# A nanobody on a bacterial ferredoxin

The surface this nanobody covers combines two helical stretches of its target, a ferredoxin from candidate-phyla bacteria, with the neighboring loops.

Target sequence: MDTEKIKIGKLMIDRNLCIGAASCIAVAPSTFELDPDNKAVLRRKAMPPTSDATARADLEDQGVDDEMLLLAAKSCPTQAIIVYDEEGKQIYP

Starting nanobody: QVQLVESGGGLVQPGGSLRLSCAASGFTDPIVLMNWYRQVPGQGLEWVTSIFLSGKAVYADSVKGRFTVSRDNPKSTVSLQMNSLKPEDTGVYYCMANTDDYGGPQHWGQGTQVTVSS

Predicted complex (target, then binder):
């Protein structure tokens, strides 16, 4: 029986929860970086990085798949990375 | 009931080595990522390293070249070899497991104390 695959619609980062642990950057370095305040931000195609909700299609991904992006979020010790599906439903945390 | 238990902490002098273990039990879903964090007195929680089910490892810049993480999937254990220890490595080391259940919680151990002092 096939496992349902995750389809990410958008990500956002809660700057109040982020402590700069950087595990997400190590797991998915194409998509995450630290800003000057030591907070994780989302790298975007042809736009400055942001913590604001960002559509999956706008993320820098260099071939990273949705399961790896979810794992990057799950690795954050404070659960600061919020993941939504294609219908806008929060699926993590 | 799922459980993670860290062990192997202790007091060592600068330049010394320790080997930590994280033993997992009771998990029904595969652990796809095992993470090590440390709680540094007065500074909060810092990510140290993570290891994938495949054995691929990623490290914080502060520990690269000094620490090596490995996993023994049949024994459900992860080991952290810490060499060339420095006083700034002092802290409580926790392991945290991510399973492949999508919305599942993080699973944390209780921690093991590492103290590096002359």
């Amino acid at each position: 029986m096939d496992t349902e695959k995750i389809k990410i619609g958008k990500l956002m980062i809660d700057r109040n929860l982020c402590i700069g642990a950087a595990s997400c950057i190590a797991v998915a370095p194409s998509t995450f970086e630290l800003d000057p305040d030591n907070k994780a931000v989302l790298r975007r195609k042809a736009m400055p990085p942001t913590s604001d909700a960002t559509a999956r299609a706008d993320l820098e991904d260099q071939g990273v798949d949705d399961e790896m992006l979810l794992l990057a979020a799950k690795s954050c010790p404070t659960q600061a990375i919020i993941v939504y599906d294609e219908e806008g439903k929060q699926i993590y945390p | 009931q799922v459980q993670l238990v860290e062990s192997g902490g202790g007091l060592v002098q600068p330049g010394g080595s320790l080997r930590l273990s994280c033993a997992a039990s009771g998990f029904t879903d595969p652990i796809v990522l095992m993470n090590w964090y440390r709680q540094v007195p007065g500074q909060g929680l810092e990510w140290v390293t993570s290891i994938f089910l495949s054995g691929k490892a990623v490290y914080a810049d502060s520990v690269k070249g000094r620490f090596t993480v490995s996993r023994d999937n049949p024994k459900s254990t992860v080991s952290l070899q810490m060499n060339s220890l420095k006083p700034e490595d002092t802290g409580v080391y926790y392991c945290m497991a991510n399973t492949d259940d999508y919305g599942g919680p993080q699973h944390w151990g209780q921690g093991t104390q590492v103290t590096v002092s002359s």

One target helix presents S23, A26 and V27, another M68, L70, L71, K74 and S75, and a loop continues through C76, P77 and Q79. Numbering is sequential along each chain, with no antibody scheme. All structures and binding effects here are computed, and none is measured. Each variant is compared with the parent, the best design up to that point.

## The two helices

What does V to F at position 58 do? Prediction: the modelled interface improves. In CDR2, V58 packs against target A26, and the larger ring also reaches V27, plausibly covering more nonpolar surface. Elsewhere, binder L33 gains contact with target K74 and binder Y102 with target L70, while binder M96 leaves target S75 and binder Q106 loses its hydrogen bond to the K74 backbone. This variant becomes the parent.

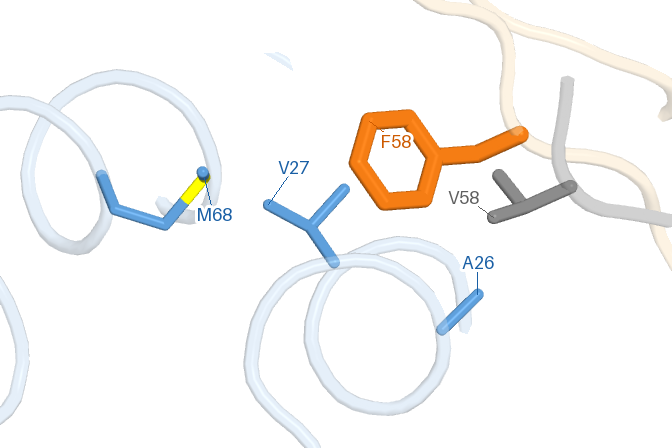
V to F at position 58 near target A26, V27 and M68, with the old side chain gray, the new one orange and target residues blue. In every panel, a dashed line is a polar contact in that particular model; only those that persist from model to model count as bonds in the text.

How about N to G at position 98, in CDR3? Prediction: affinity decreases sharply. N98 packs on target K74 and hydrogen-bonds to its backbone. Glycine has no side chain for either job, and the model cannot place this variant confidently.

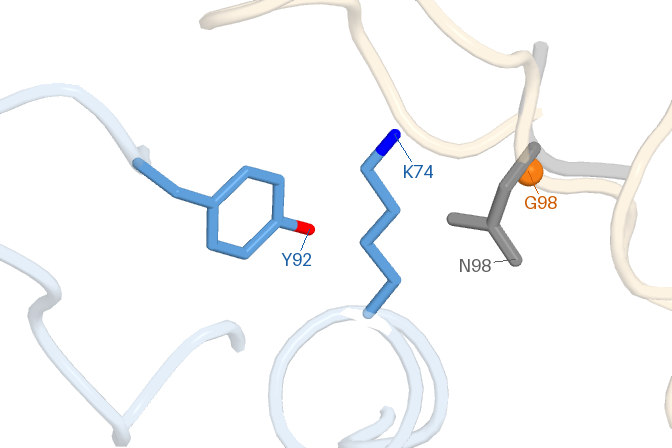
N to G at position 98, with target K74 and Y92.

Does L to I at position 33 matter? Prediction: affinity is essentially unchanged. Both isomers of this CDR1 residue touch target K74 and S75, and isoleucine adds L71. Binder W47 and F52 also pick up target A22 and V27, respectively, yet the extra contacts bring no clear benefit. The parent keeps L33.

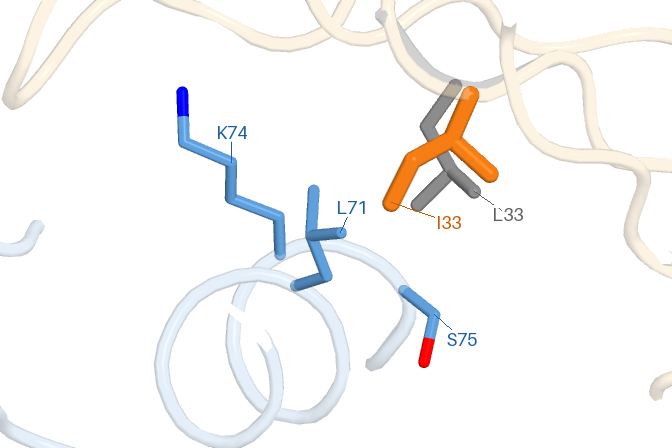
L to I at position 33, with target L71, K74 and S75.

What about N to E at position 98? Prediction: the modelled interface holds about level. Glutamate loses the backbone hydrogen bond but still packs on target K74, forms a salt bridge with it, and packs against and hydrogen-bonds to target Y92. Binder V32 also meets K74. The new interactions may offset the lost one, and N98 stays.

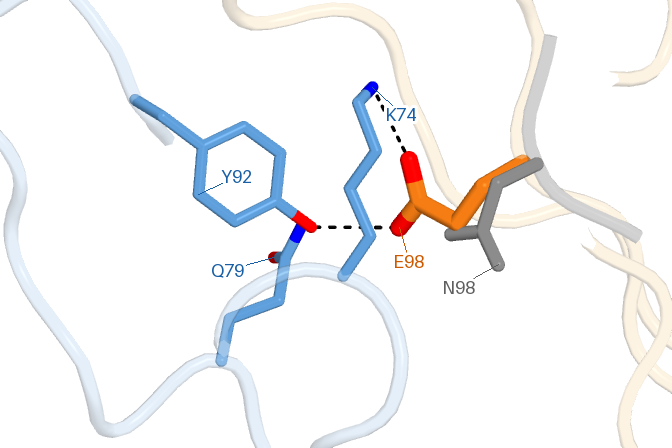
N to E at position 98, with target K74, Q79 and Y92.

## The stretch from K74 to Q79

How does Q to H at position 106 fare? Prediction: the modelled interface deteriorates badly. This CDR3 glutamine hydrogen-bonds to the backbone of target C76 and rests against Q79. Histidine yields no reliable binding geometry, perhaps because its ring cannot put a donor in the same spot.

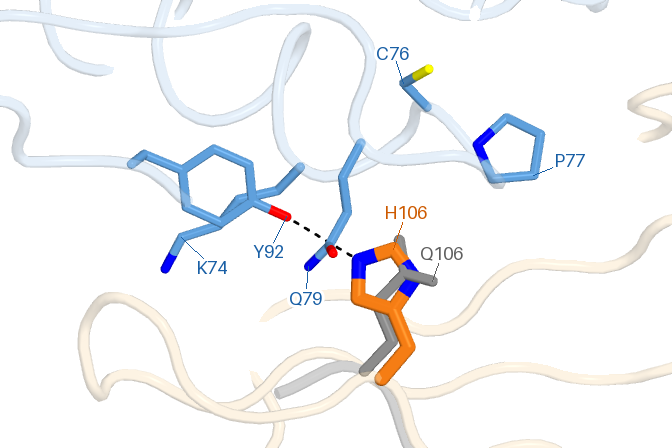
Q to H at position 106, with target K74, C76, P77, Q79 and Y92.

What follows from N to P at position 35? Prediction: it is expected to hurt greatly. N35, in CDR1, only grazes target S75, yet with proline the model finds no convincing complex. So little contact cannot explain the result; proline may distort the nanobody's own backbone.

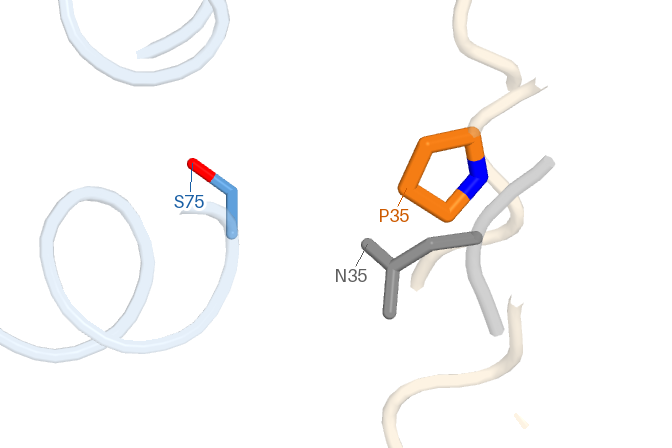
N to P at position 35, with target S75.

And M to E at position 96? Prediction: affinity falls steeply. Both residues merely brush target K74 from CDR3, with no salt bridge from glutamate. Binder N35 gains a hydrogen bond to the K74 backbone, but binder N98 loses its own, and framework W47 and W108 come away from target A21 and P77. The substitution seems to unsettle the wider interface.

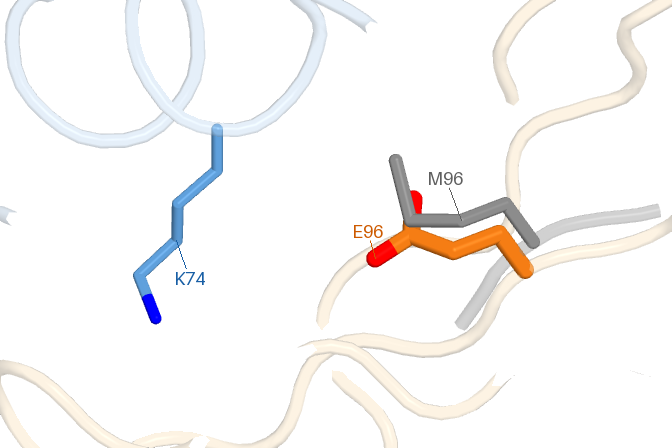
M to E at position 96, with target K74.

What happens with Q to N at position 106? Prediction: a large decrease in affinity. Asparagine still touches target Q79 but loses the hydrogen bond to C76. It carries the same amide on a chain one carbon shorter, which probably leaves the backbone out of reach.

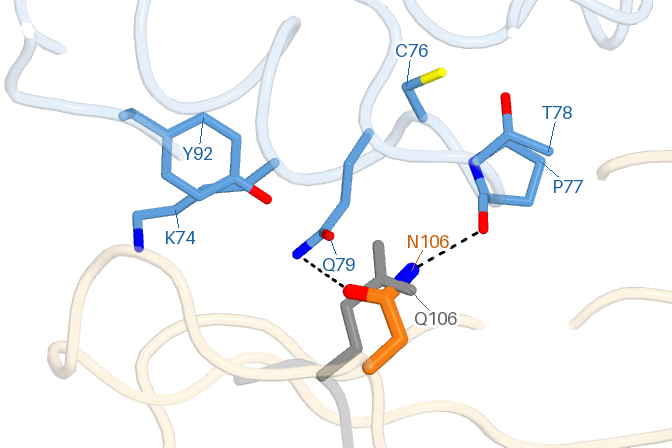
Q to N at position 106, with target K74, C76, P77, T78, Q79 and Y92.

## The nonpolar patch around L70

What is the effect of F to L at position 52? Prediction: it is expected to help. F52, in CDR2, packs on target M68 and L71, whereas leucine only skims them. Reduced contact does not explain the gain, though a smaller side chain might let the surfaces settle together more easily. L52 joins F58 in the parent.

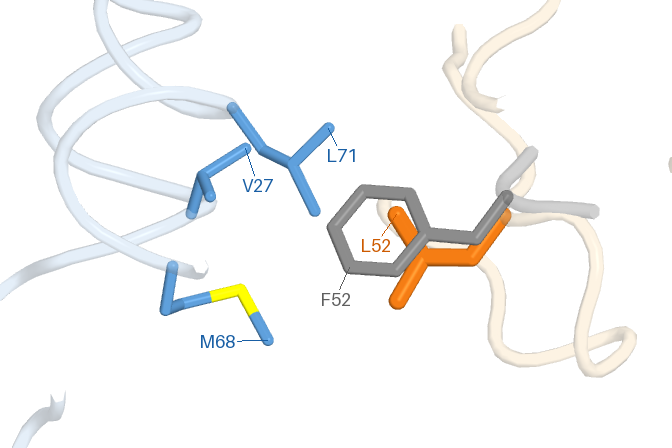
F to L at position 52, with target V27, M68 and L71.

Where does Y to L at position 102 lead? Prediction: affinity increases. Both residues pack from CDR3 against target I6 and L70, and an aliphatic side chain may suit these partners better than a phenol ring. The gain comes despite a lost backbone hydrogen bond between binder G103 and target I91. L102 is carried forward.

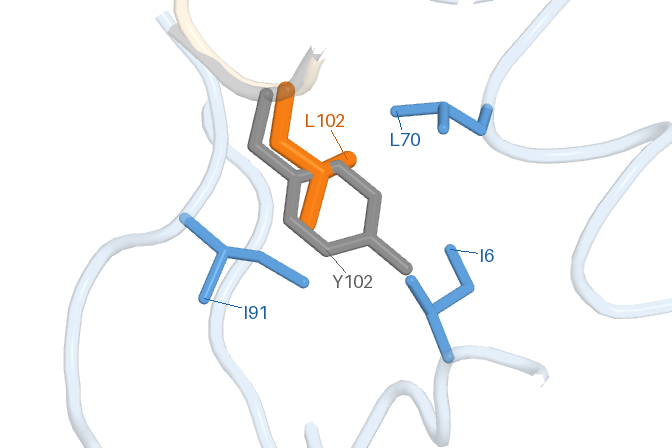
Y to L at position 102, with target I6, L70 and I91.

## CDR3 and the target's C-terminal region

What does Q to N at position 106 do in this parent? Prediction: the modelled interface deteriorates, though less severely than before. Again, contact with target Q79 survives and the C76 hydrogen bond disappears. A new hydrogen bond from the backbone of binder G104 to Q79 may soften the loss, but Q106 stays.

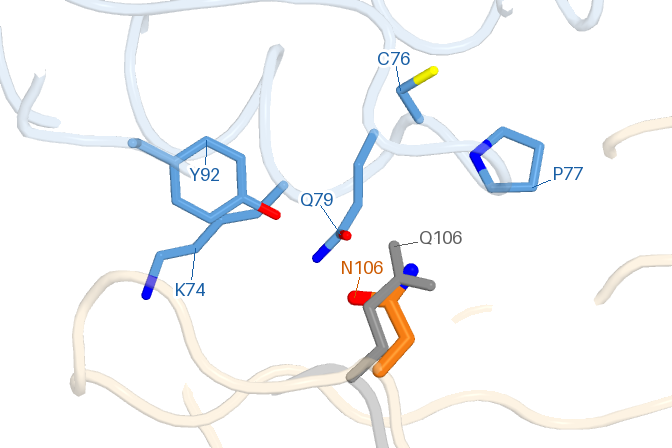
Q to N at position 106, with target K74, C76, P77, Q79 and Y92.

How does L to M at position 102 compare? Prediction: affinity stays about the same. Methionine keeps target I6 and L70 and extends to I91. The site appears to accept either nonpolar chain without rewarding extra reach, and the parent retains leucine.

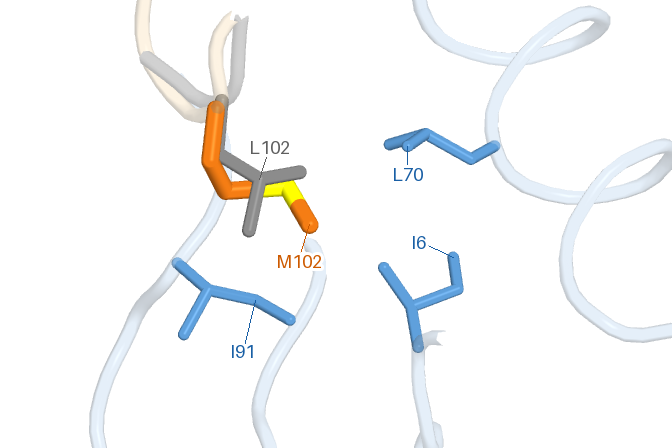
L to M at position 102, with target I6, L70 and I91.

What comes of N to Q at position 98? Prediction: the modelled interface deteriorates markedly. Glutamine hydrogen-bonds to target Y92 but gives up both the packing and the hydrogen bond at K74. Glutamate, in an earlier parent, also reached Y92 but held K74, which suggests that K74 is the partner that matters.

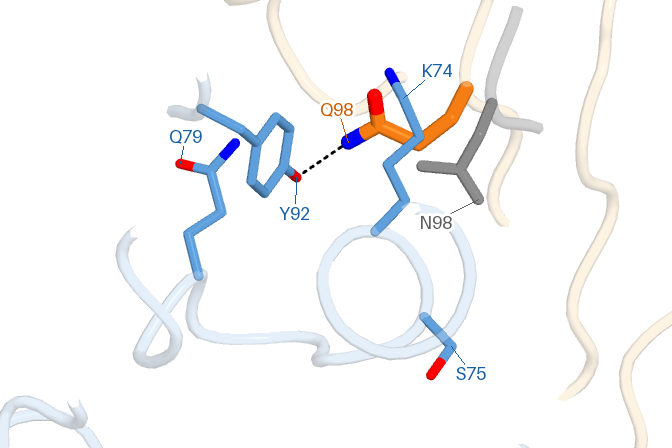
N to Q at position 98, with target K74, S75, Q79 and Y92.

What about Q to K at position 106? Prediction: it is expected to hurt a great deal. Where glutamine engages target C76 and Q79, lysine leaves the docking uncertain. Together with histidine and asparagine, this suggests that both the amide and its reach count.

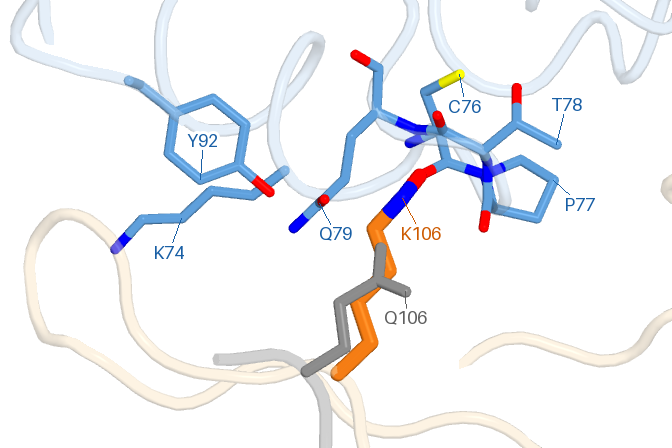
Q to K at position 106, with target K74, C76, P77, T78, Q79 and Y92.

## The A26 and K74 helices

How does F to L at position 58 play out? Prediction: affinity drops substantially. Leucine still touches target A26 and V27. Binder L52 and M96 gain packing on target M68 and S75, and binder Q106 regains its K74 backbone bond, while binder L33 leaves K74. Much of this resembles the arrangement with valine, so the ring may influence how the whole nanobody sits.

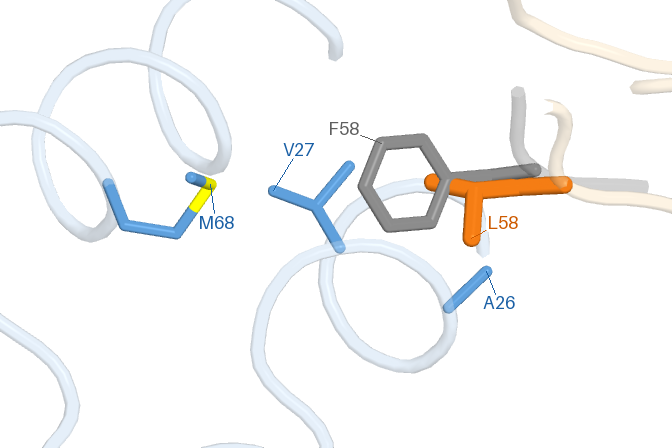
F to L at position 58, with target A26, V27 and M68.

What does M to L at position 96 change? Prediction: the modelled interface deteriorates severely. Methionine has only a glancing contact with target K74, and leucine makes no consistent contact. That hardly explains the outcome; since glutamate also fares poorly, methionine may help support the surrounding binder residues.

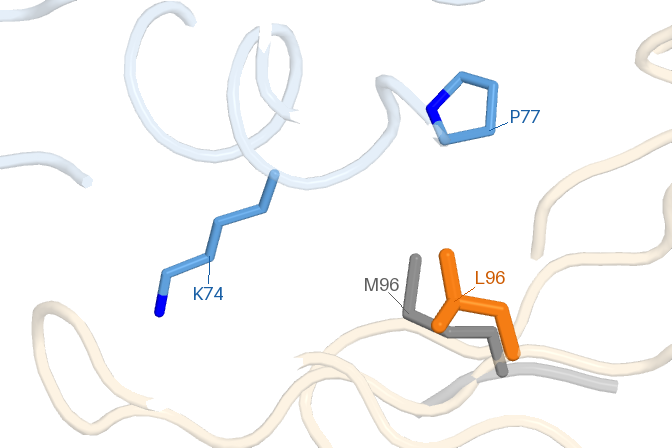
M to L at position 96, with target K74 and P77.

## What this surface wants

The best design combines F58, L52 and L102. Its interface is modelled with confidence, and its predicted binding is far better than that of the start.

Final nanobody: QVQLVESGGGLVQPGGSLRLSCAASGFTDPIVLMNWYRQVPGQGLEWVTSILLSGKAFYADSVKGRFTVSRDNPKSTVSLQMNSLKPEDTGVYYCMANTDDLGGPQHWGQGTQVTVSS

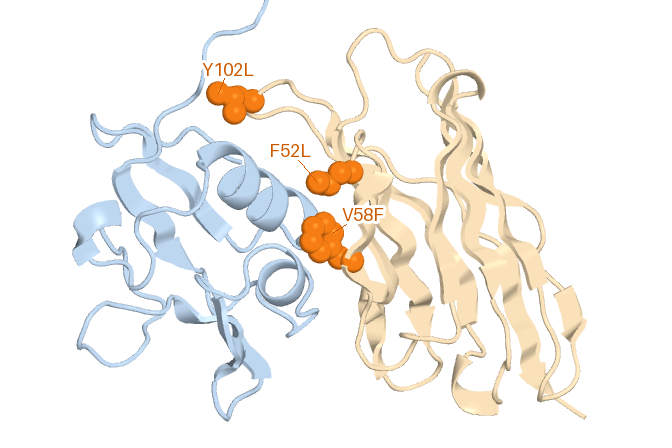
The whole final complex, with the target pale blue, the binder pale orange and side chains that differ from the start as orange spheres.

The predictions favor a polar center in CDR3. Binder Q106 reaches the backbone of target C76, while binder N98 holds target K74, with glutamate a comparable alternative in the parent where it is tried. The backbones of binder T99 and D101 also hydrogen-bond to K74.

Around that center, they favor nonpolar side chains: phenylalanine at binder position 58 over target A26 and V27, leucine rather than phenylalanine at 52, leucine or methionine at 102 against target I6 and L70, and leucine or isoleucine at 33. The framework contributes too, although these positions are untested: binder Y37, L45 and W108 pack on target P77, Y37 bonds to the S75 backbone, and W47 covers target A21, S23 and A26.

The predictions argue against histidine, asparagine or lysine at binder position 106, glycine or glutamine at 98, and valine or leucine at 58. They also favor leaving binder N35 and M96 alone: both scarcely touch the target, yet proline at 35 and glutamate or leucine at 96 are expected to hurt greatly.